Substitutions in a nanobody against a Trichoderma CHAD domain-containing protein

The target is a CHAD domain-containing protein from Trichoderma, possibly a single domain of it: MSTQPTAAALTDRFSRAYAVLRQKRLVYLREASALQRQTEDPWLVSRGLREVAYELVRVSERLLHLRELMRDCRVDCGVLGEDMESLTLEIEDDFVRLMREAGEVSRGRGAGTQVHHFFWFYGHA

The starting nanobody, numbered sequentially rather than by an antibody scheme: QVQLVESGGGLVQAGGSLRLSCAASGANARRLLMTWFRQAPGKEREFVAAVTSRGGITTYLPSVKGRFTISRDNAKNTVYLQMSSLKPEDTAVYYCGGVLLLSLFPFVGFAYWGQGTQVTVSS

Modelled complex:
């Protein structure tokens, strides 16, 4: 016999999935901080910061997918939706900040290497 | 979709100042990460500055940092580039760009571009 989840049960499942994604962001941000404190090679720090920035974009992608699932299940989680939107905007800030820091750390690799890897592709796409 | 219109370019003497504006219109315009790029004759398009959609984080091409300031007014859906201490090497067509972050990585996404505005800095 099929058992359809209640709106409350679906909301709880979506809230737990959101919490996992929020925690992933925090773990990545701590990893970025550790790279800057513990790694002496500027090239490796710069690359690591860019990699963290791209992983944060993947978290934002998963947030979008989660919001689509909530819509498809007709779950109206206004507060949860607002929290996901806010987290997406925080991740945008994180991405740009980490790309800036990656560029600053690699100052001597060549003119225009700082934040330019991401913006170079964006500008030439 | 989003349309971007630059304005404020012109001819200015070295050491002078100029303020570029980029008016954005369309759905989701205020959600865009906004940028300025420039392209001098015979050169590839070069990143100049970026500002996040909520305005909290900015980043700059090193050679313009301290001379240029990017800002945005989300009430007017407008992004500005305040340029000061201009040099002949700043001469270029300046383009406003906008993108949703998810459109760029891990996916090659679509970006919105304005038509460009000419900035000429005479010696």
């Amino acid at each position: 016999m099929s058992t359809q989840p209640t709106a409350a049960a679906l909301t709880d499942r979506f809230s737990r999935a959101y919490a996992v994604l929020r925690q992933k962001r925090l773990v990545y941000l701590r990893e970025a901080s550790a790279l800057q404190r513990q790694t002496e090679d500027p090239w490796l720090v710069s690359r690591g910061l860019r990699e963290v920035a791209y992983e944060l974009v993947r978290v934002s992608e998963r947030l979008l997918h989660l919001r689509e699932l909530m819509r498809d299940c007709r779950v109206d989680c206004g507060v949860l939706g607002e929290d996901m939107e806010s987290l997406t905007l925080e991740i945008e800030d994180d991405f740009v900040r980490l790309m800036r820091e990656a560029g600053e750390v690699s100052r001597g690799r060549g003119a225009g290497t700082q934040v330019h890897h991401f913006f170079w592709f964006y500008g030439h796409a | 979709q989003v349309q971007l219109v630059e304005s404020g370019g012109g001819l200015v003497q070295a050491g002078g100042s100029l303020r570029l504006s980029c008016a954005a219109s369309g759905a989701n315009a205020r959600r865009l990460l906004m940028t300025w790029f420039r392209q001098a004759p015979g050169k590839e398009r070069e990143f100049v500055a970026a500002v996040t959609s909520r305005g909290g984080i900015t980043t700059y091409l090193p050679s313009v940092k301290g001379r240029f300031t990017i800002s945005r007014d989300n009430a007017k859906n407008t992004v500005y580039l305040q340029m000061s201490s201009l040099k002949p090497e700043d001469t270029a067509v300046y383009y406003c760009g906008g993108v949703l972050l998810l459109s760029l990585f891990p996916f090659v996404g679509f970006a919105y571009w304005g038509q460009g505005t000419q900035v000429t800095v005479s010696s």

All structures and binding outcomes here are computed predictions, not assay measurements.

Binder L33 rests against target E92, and binder S53 hydrogen-bonds to the same glutamate. What do L33D and S53N do? They bring a large predicted loss, with no reliable pose, so the starting nanobody remains the working design. Aspartate beside the target's glutamate may cause repulsion, though either substitution could be responsible.

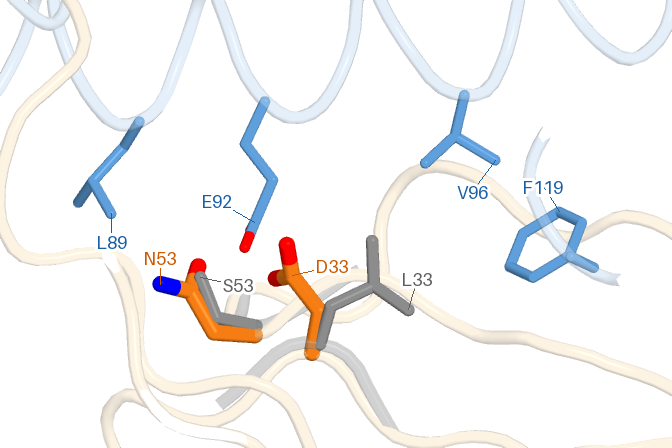
L33D and S53N are overlaid on the starting pose near target L89, E92 and F119, with old side chains gray, new ones orange and target residues blue. Here and below, any dashes link polar atoms that lie close in one sampled model; the description keeps to bonds found in a majority of the models.

What about T52K and I57Q, where binder T52 hydrogen-bonds to target D93 and binder I57 lies against target D93, V96 and R97? Computed binding goes down sharply, and the nanobody's placement becomes uncertain. Long polar chains may fit poorly where compact, branched ones sit.

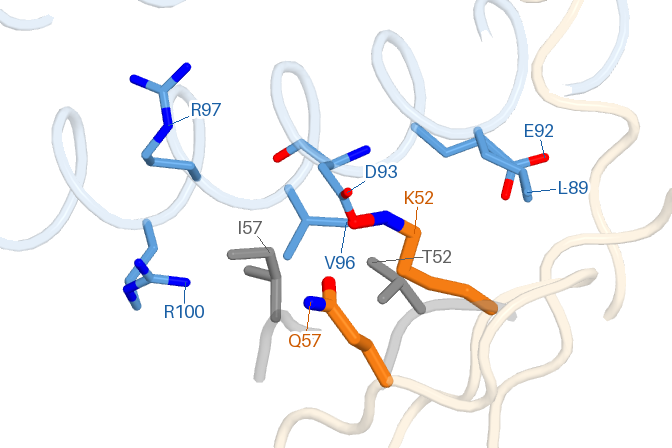
T52K and I57Q appear beside target D93, V96 and R97.

Binder R54 forms a salt bridge with target D93, while binder L102 touches target E61 and L64. How do R54N and L102Y fare? The result is a predicted loss. Both new side chains only graze the target, so the missing bridge and looser packing are plausible causes.

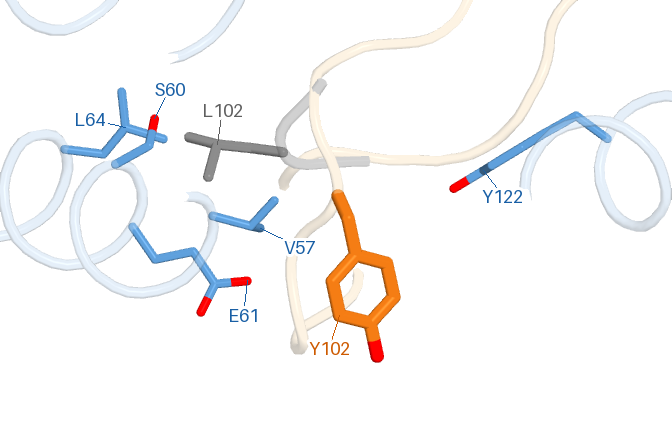
L102Y is shown near target V57, E61 and L64.

Binder T52 sits among target E92, D93 and V96, and binder T59 meets target V96, R100, V115 and F119. What happens with T52R and T59V? This trial gives a large predicted loss and no dependable pose. Arginine may be too bulky despite the nearby acids, while valine keeps threonine's shape but removes a hydroxyl that could matter.

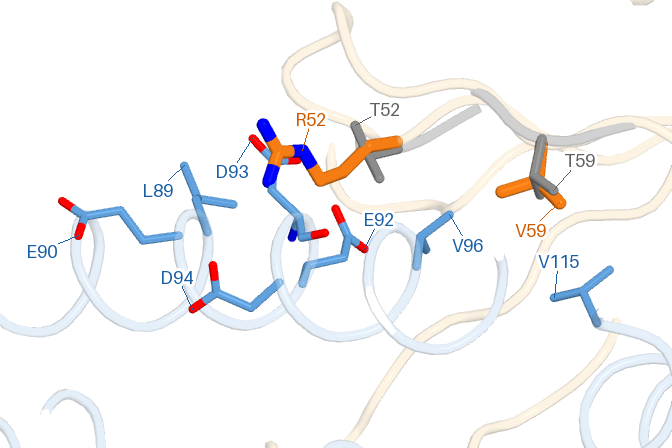
T52R and T59V are overlaid on the working design's pose near target E92, D93, V96 and V115.

What follows from I57P and G98E, given that binder I57 covers target D93, V96 and R97, and the backbone of binder G98 hydrogen-bonds to target Y122? Computed binding goes down. In a different pose, the proline keeps only target V96 and the glutamate finds no lasting contact. Adding a proline or removing a glycine restricts the backbone, so either could disturb the fit.

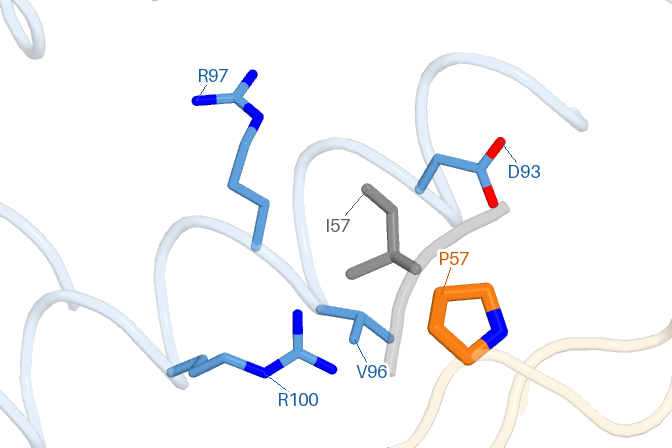
I57P is drawn with target D93, V96, R97 and R100.

Binder R31 pairs with the charge of target E85, and binder L101 lies against target V57, E92 and F95. Where do R31K and L101V lead? They lead to a predicted loss. Lysine preserves the salt bridge, but valine no longer reaches target V57, and neighboring binder L102 moves from target E61 and L64 to T88 and E92. The shorter side chain may rearrange the loop's packing, although a cost from the lysine cannot be excluded.

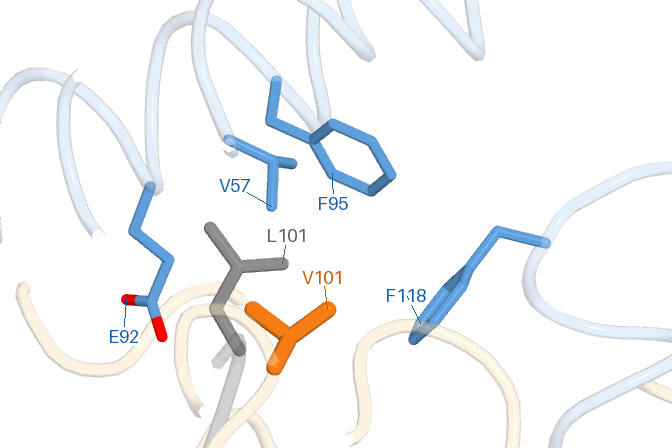
L101V is shown with target V57, E92, F95 and F118.

Binder S53 hydrogen-bonds to target E92 through both side chain and backbone, whereas binder L100 has no consistent partner. What is the effect of S53A and L100R? Computed binding goes up, and both substitutions enter the working design. Alanine retains the backbone bond, and the new binder R100 forms a salt bridge with target E85, despite lying near the like charge of target R67. That bridge may outweigh the lost serine bond, but the trial does not separate the two changes.

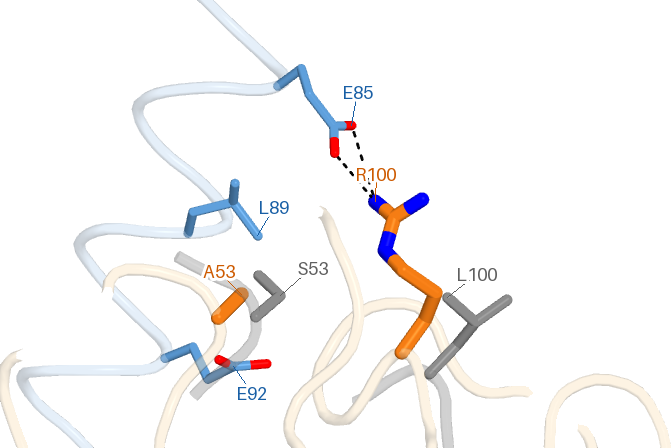
S53A and L100R appear with target E85, L89 and E92.

Binder L33 now touches target E92 and F119, and binder T52 still hydrogen-bonds to target D93. How does the working design respond to L33Y and T52I? The predicted loss is large, and no pose can be trusted. Tyrosine may crowd the site, and isoleucine lacks the hydroxyl that bonds to the target's aspartate.

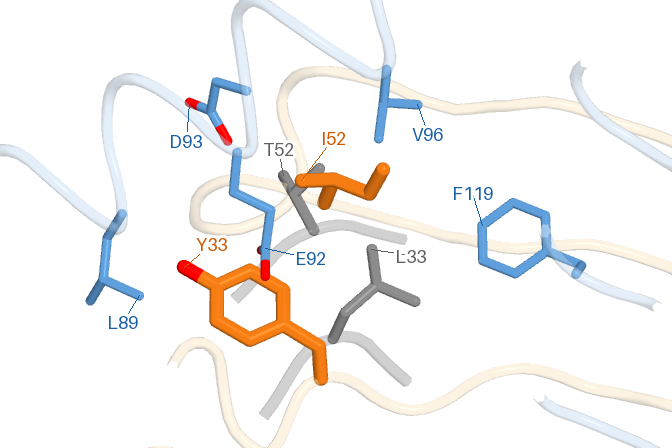
L33Y and T52I are overlaid on the working design's pose near target E92, D93 and F119.

What comes of G55R and I57V, when binder G55 makes no lasting contact and binder I57 rests on target D93, V96 and R97? There is a predicted gain, and both are carried forward. Binder R55 lies against target D93 and forms a backbone hydrogen bond with it, while valine keeps isoleucine's partners. Nearby, binder R54 gains a hydrogen bond to target S86 and a salt bridge to target E90, although binder L33, T52 and A53 lose contacts with target E92. The loop may sit more favorably along this acidic helix, through either substitution or both.

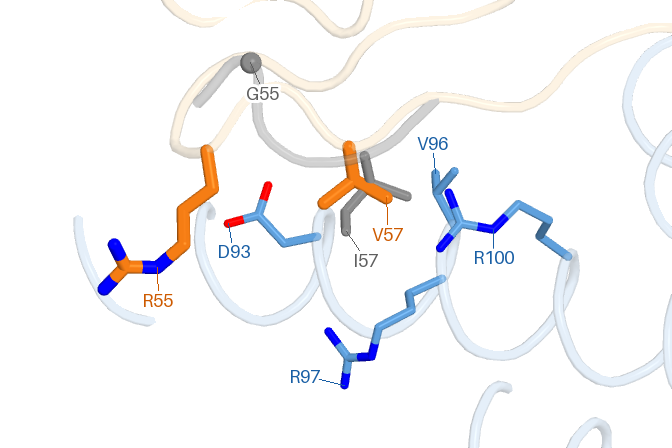
G55R and I57V are drawn beside target D93, V96, R97 and R100.

Binder R31 bridges to target E85 and leans on target L89, while binder G98 now has no persistent contact. What do R31Y and G98R bring? Computed binding falls steeply, leaving the placement unresolved. Tyrosine cannot supply the salt bridge, and there may be no room for arginine where glycine sits.

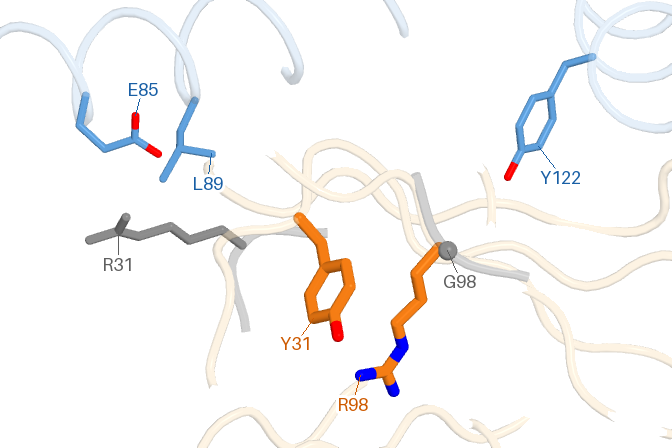
R31Y and G98R are overlaid on the working design's pose near target E85, L89 and Y122.

Binder S103 has no regular partner, and binder F105 nestles against target Y54, V57 and F118. How do S103E and F105L compare? Computed binding is essentially unchanged, and neither is kept. Glutamate touches target L64, and leucine meets target V57, F95 and F118, suggesting that this hydrophobic patch accepts more than one nonpolar shape.

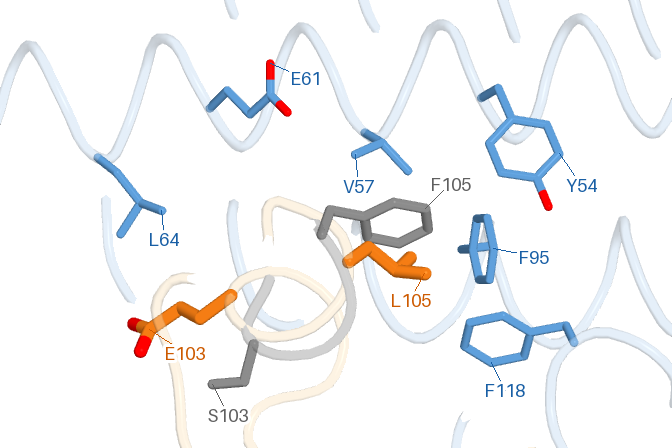
S103E and F105L appear with target Y54, V57, L64, F95 and F118.

Neither binder V108 nor binder G109 consistently touches the target. What happens with V108G and G109K? The pair yields a predicted gain and joins the working design. Glycine just brushes target Y122, and lysine rests on target A125. Elsewhere, binder F47 and T59 pick up target H117 and binder R45 meets target G123, while contacts with target H116 and W120 disappear. Moving the flexible glycine along the loop may let the nanobody settle differently; the lysine shows no salt bridge that would point to charge.

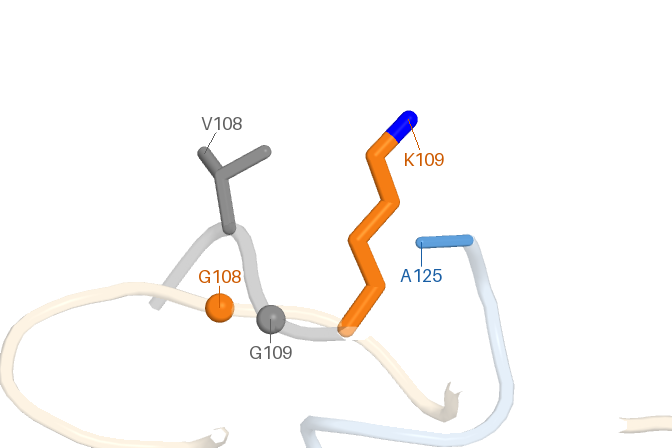
V108G and G109K are shown near target A125.

Binder R55 contacts target D93, and binder F110 lies against the rings of target F119 and Y122. What is the outcome of R55K and F110L? Computed binding goes down. The pose shifts, with lysine reproducing arginine's contacts and leucine holding none steadily. Lost aromatic packing is the likelier cause, though it is not tested alone.

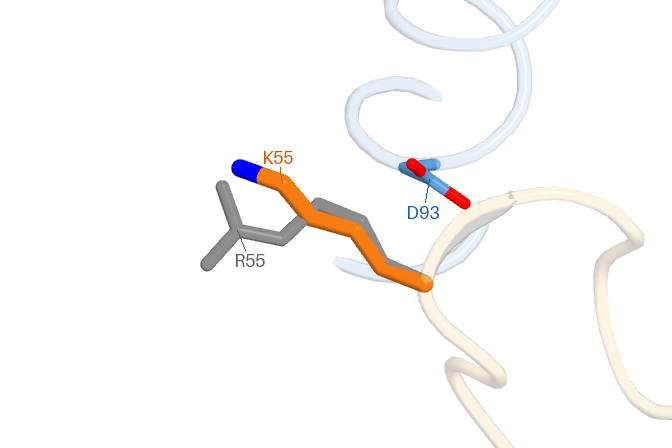
R55K is drawn beside target D93.

What about R31F and F110S, which replace the binder's arginine at target E85 and L89 and its phenylalanine at target F119 and Y122? A large predicted loss follows, without a credible pose. Giving up a salt bridge and a broad nonpolar contact together probably removes support from separate parts of the interface.

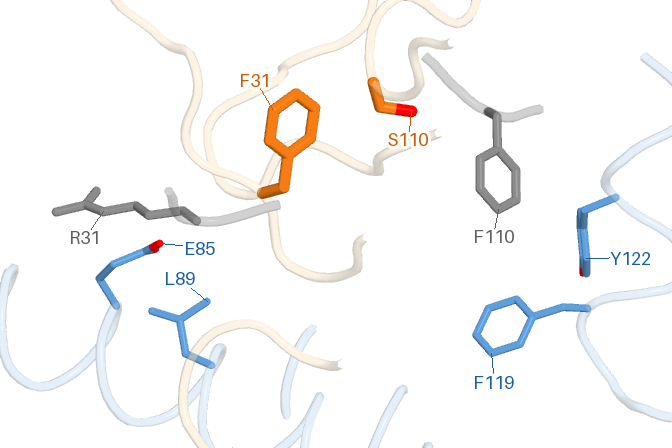
R31F and F110S are overlaid on the working design's pose near target E85, L89, F119 and Y122.

Binder V57 covers target D93, V96 and R97, while binder T59 touches target V96 and R100 and hydrogen-bonds to target H117. How do V57H and T59E fare? Computed binding drops by a wide margin, and the pose is uncertain. Both replacements are larger and more polar, which may suit the surface around target V96 poorly, even with target arginines near the glutamate.

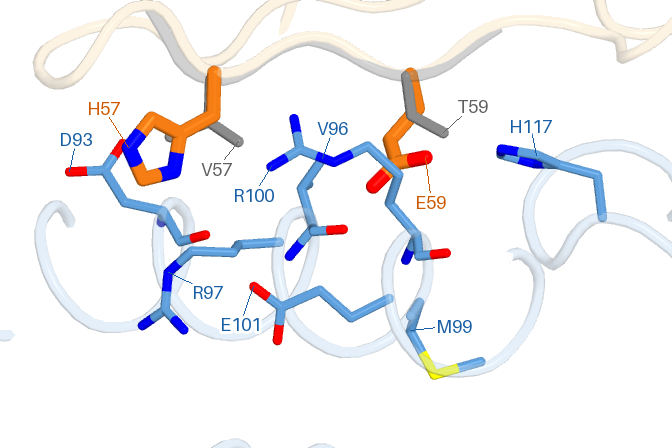
V57H and T59E are overlaid on the working design's pose near target V96, R97, R100 and H117.

Binder T52 hydrogen-bonds to target D93 and touches target V96, and binder F110 still meets target F119 and Y122. What do T52S and F110H do? They produce a large predicted loss. In a shifted pose, serine keeps the hydrogen bond but leaves target V96, histidine has no stable partner, and the contacts of binder F47 and T59 with target H117 are disrupted. Threonine's methyl group, phenylalanine's nonpolar ring or both may help hold the nanobody in place.

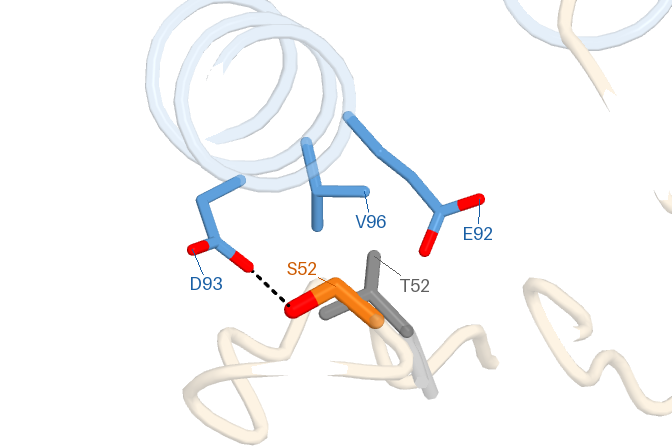
T52S appears with target E92, D93 and V96.

The best design overall carries S53A, G55R, I57V, L100R, V108G and G109K, with a large predicted gain over the start and a confidently modelled interface. Its sequence is: QVQLVESGGGLVQAGGSLRLSCAASGANARRLLMTWFRQAPGKEREFVAAVTARRGVTTYLPSVKGRFTISRDNAKNTVYLQMSSLKPEDTAVYYCGGVRLLSLFPFGKFAYWGQGTQVTVSS

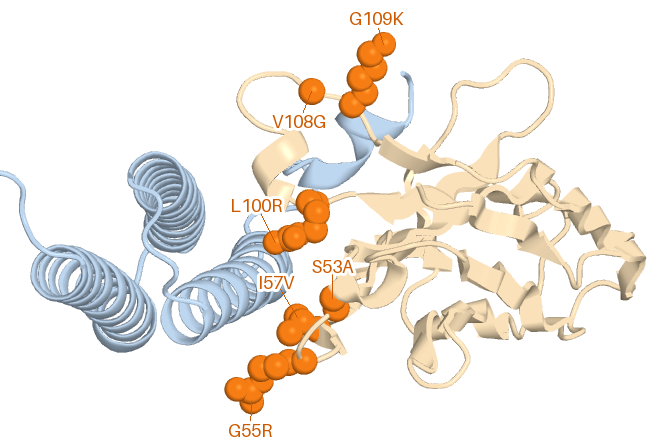
The whole final complex shows the target in pale blue, the binder in pale orange and the side chains that differ from the start as orange spheres.

The predictions favor a binder that meets the target's acidic helix with positive charge: binder R31 pairs with target E85, binder R54 with target E90, and binder R100 with target E85 and E92, while binder R55 lies on target D93. Around target V96 they favor compact, branched side chains, namely binder T52, V57 and T59, with the threonines hydrogen-bonding to target D93 and H117.

They also favor nonpolar cover for the target's aromatic residues. Binder L33, F37, F47 and F110 gather around target F119, binder L101, L104 and F105 share target F95, F118 and Y122, and binder L102 reaches target L64. Leucine appears tolerable at binder position 105, and glycine followed by lysine is favored at 108 and 109.

Because every trial pairs substitutions, individual preferences remain inferences. With that caution, the predictions argue against removing the charge at binder positions 31 and 54, putting an acid or a bulky ring at 33, enlarging 98, shortening 101, using long polar side chains at 57 or 59, and replacing T52 or F110.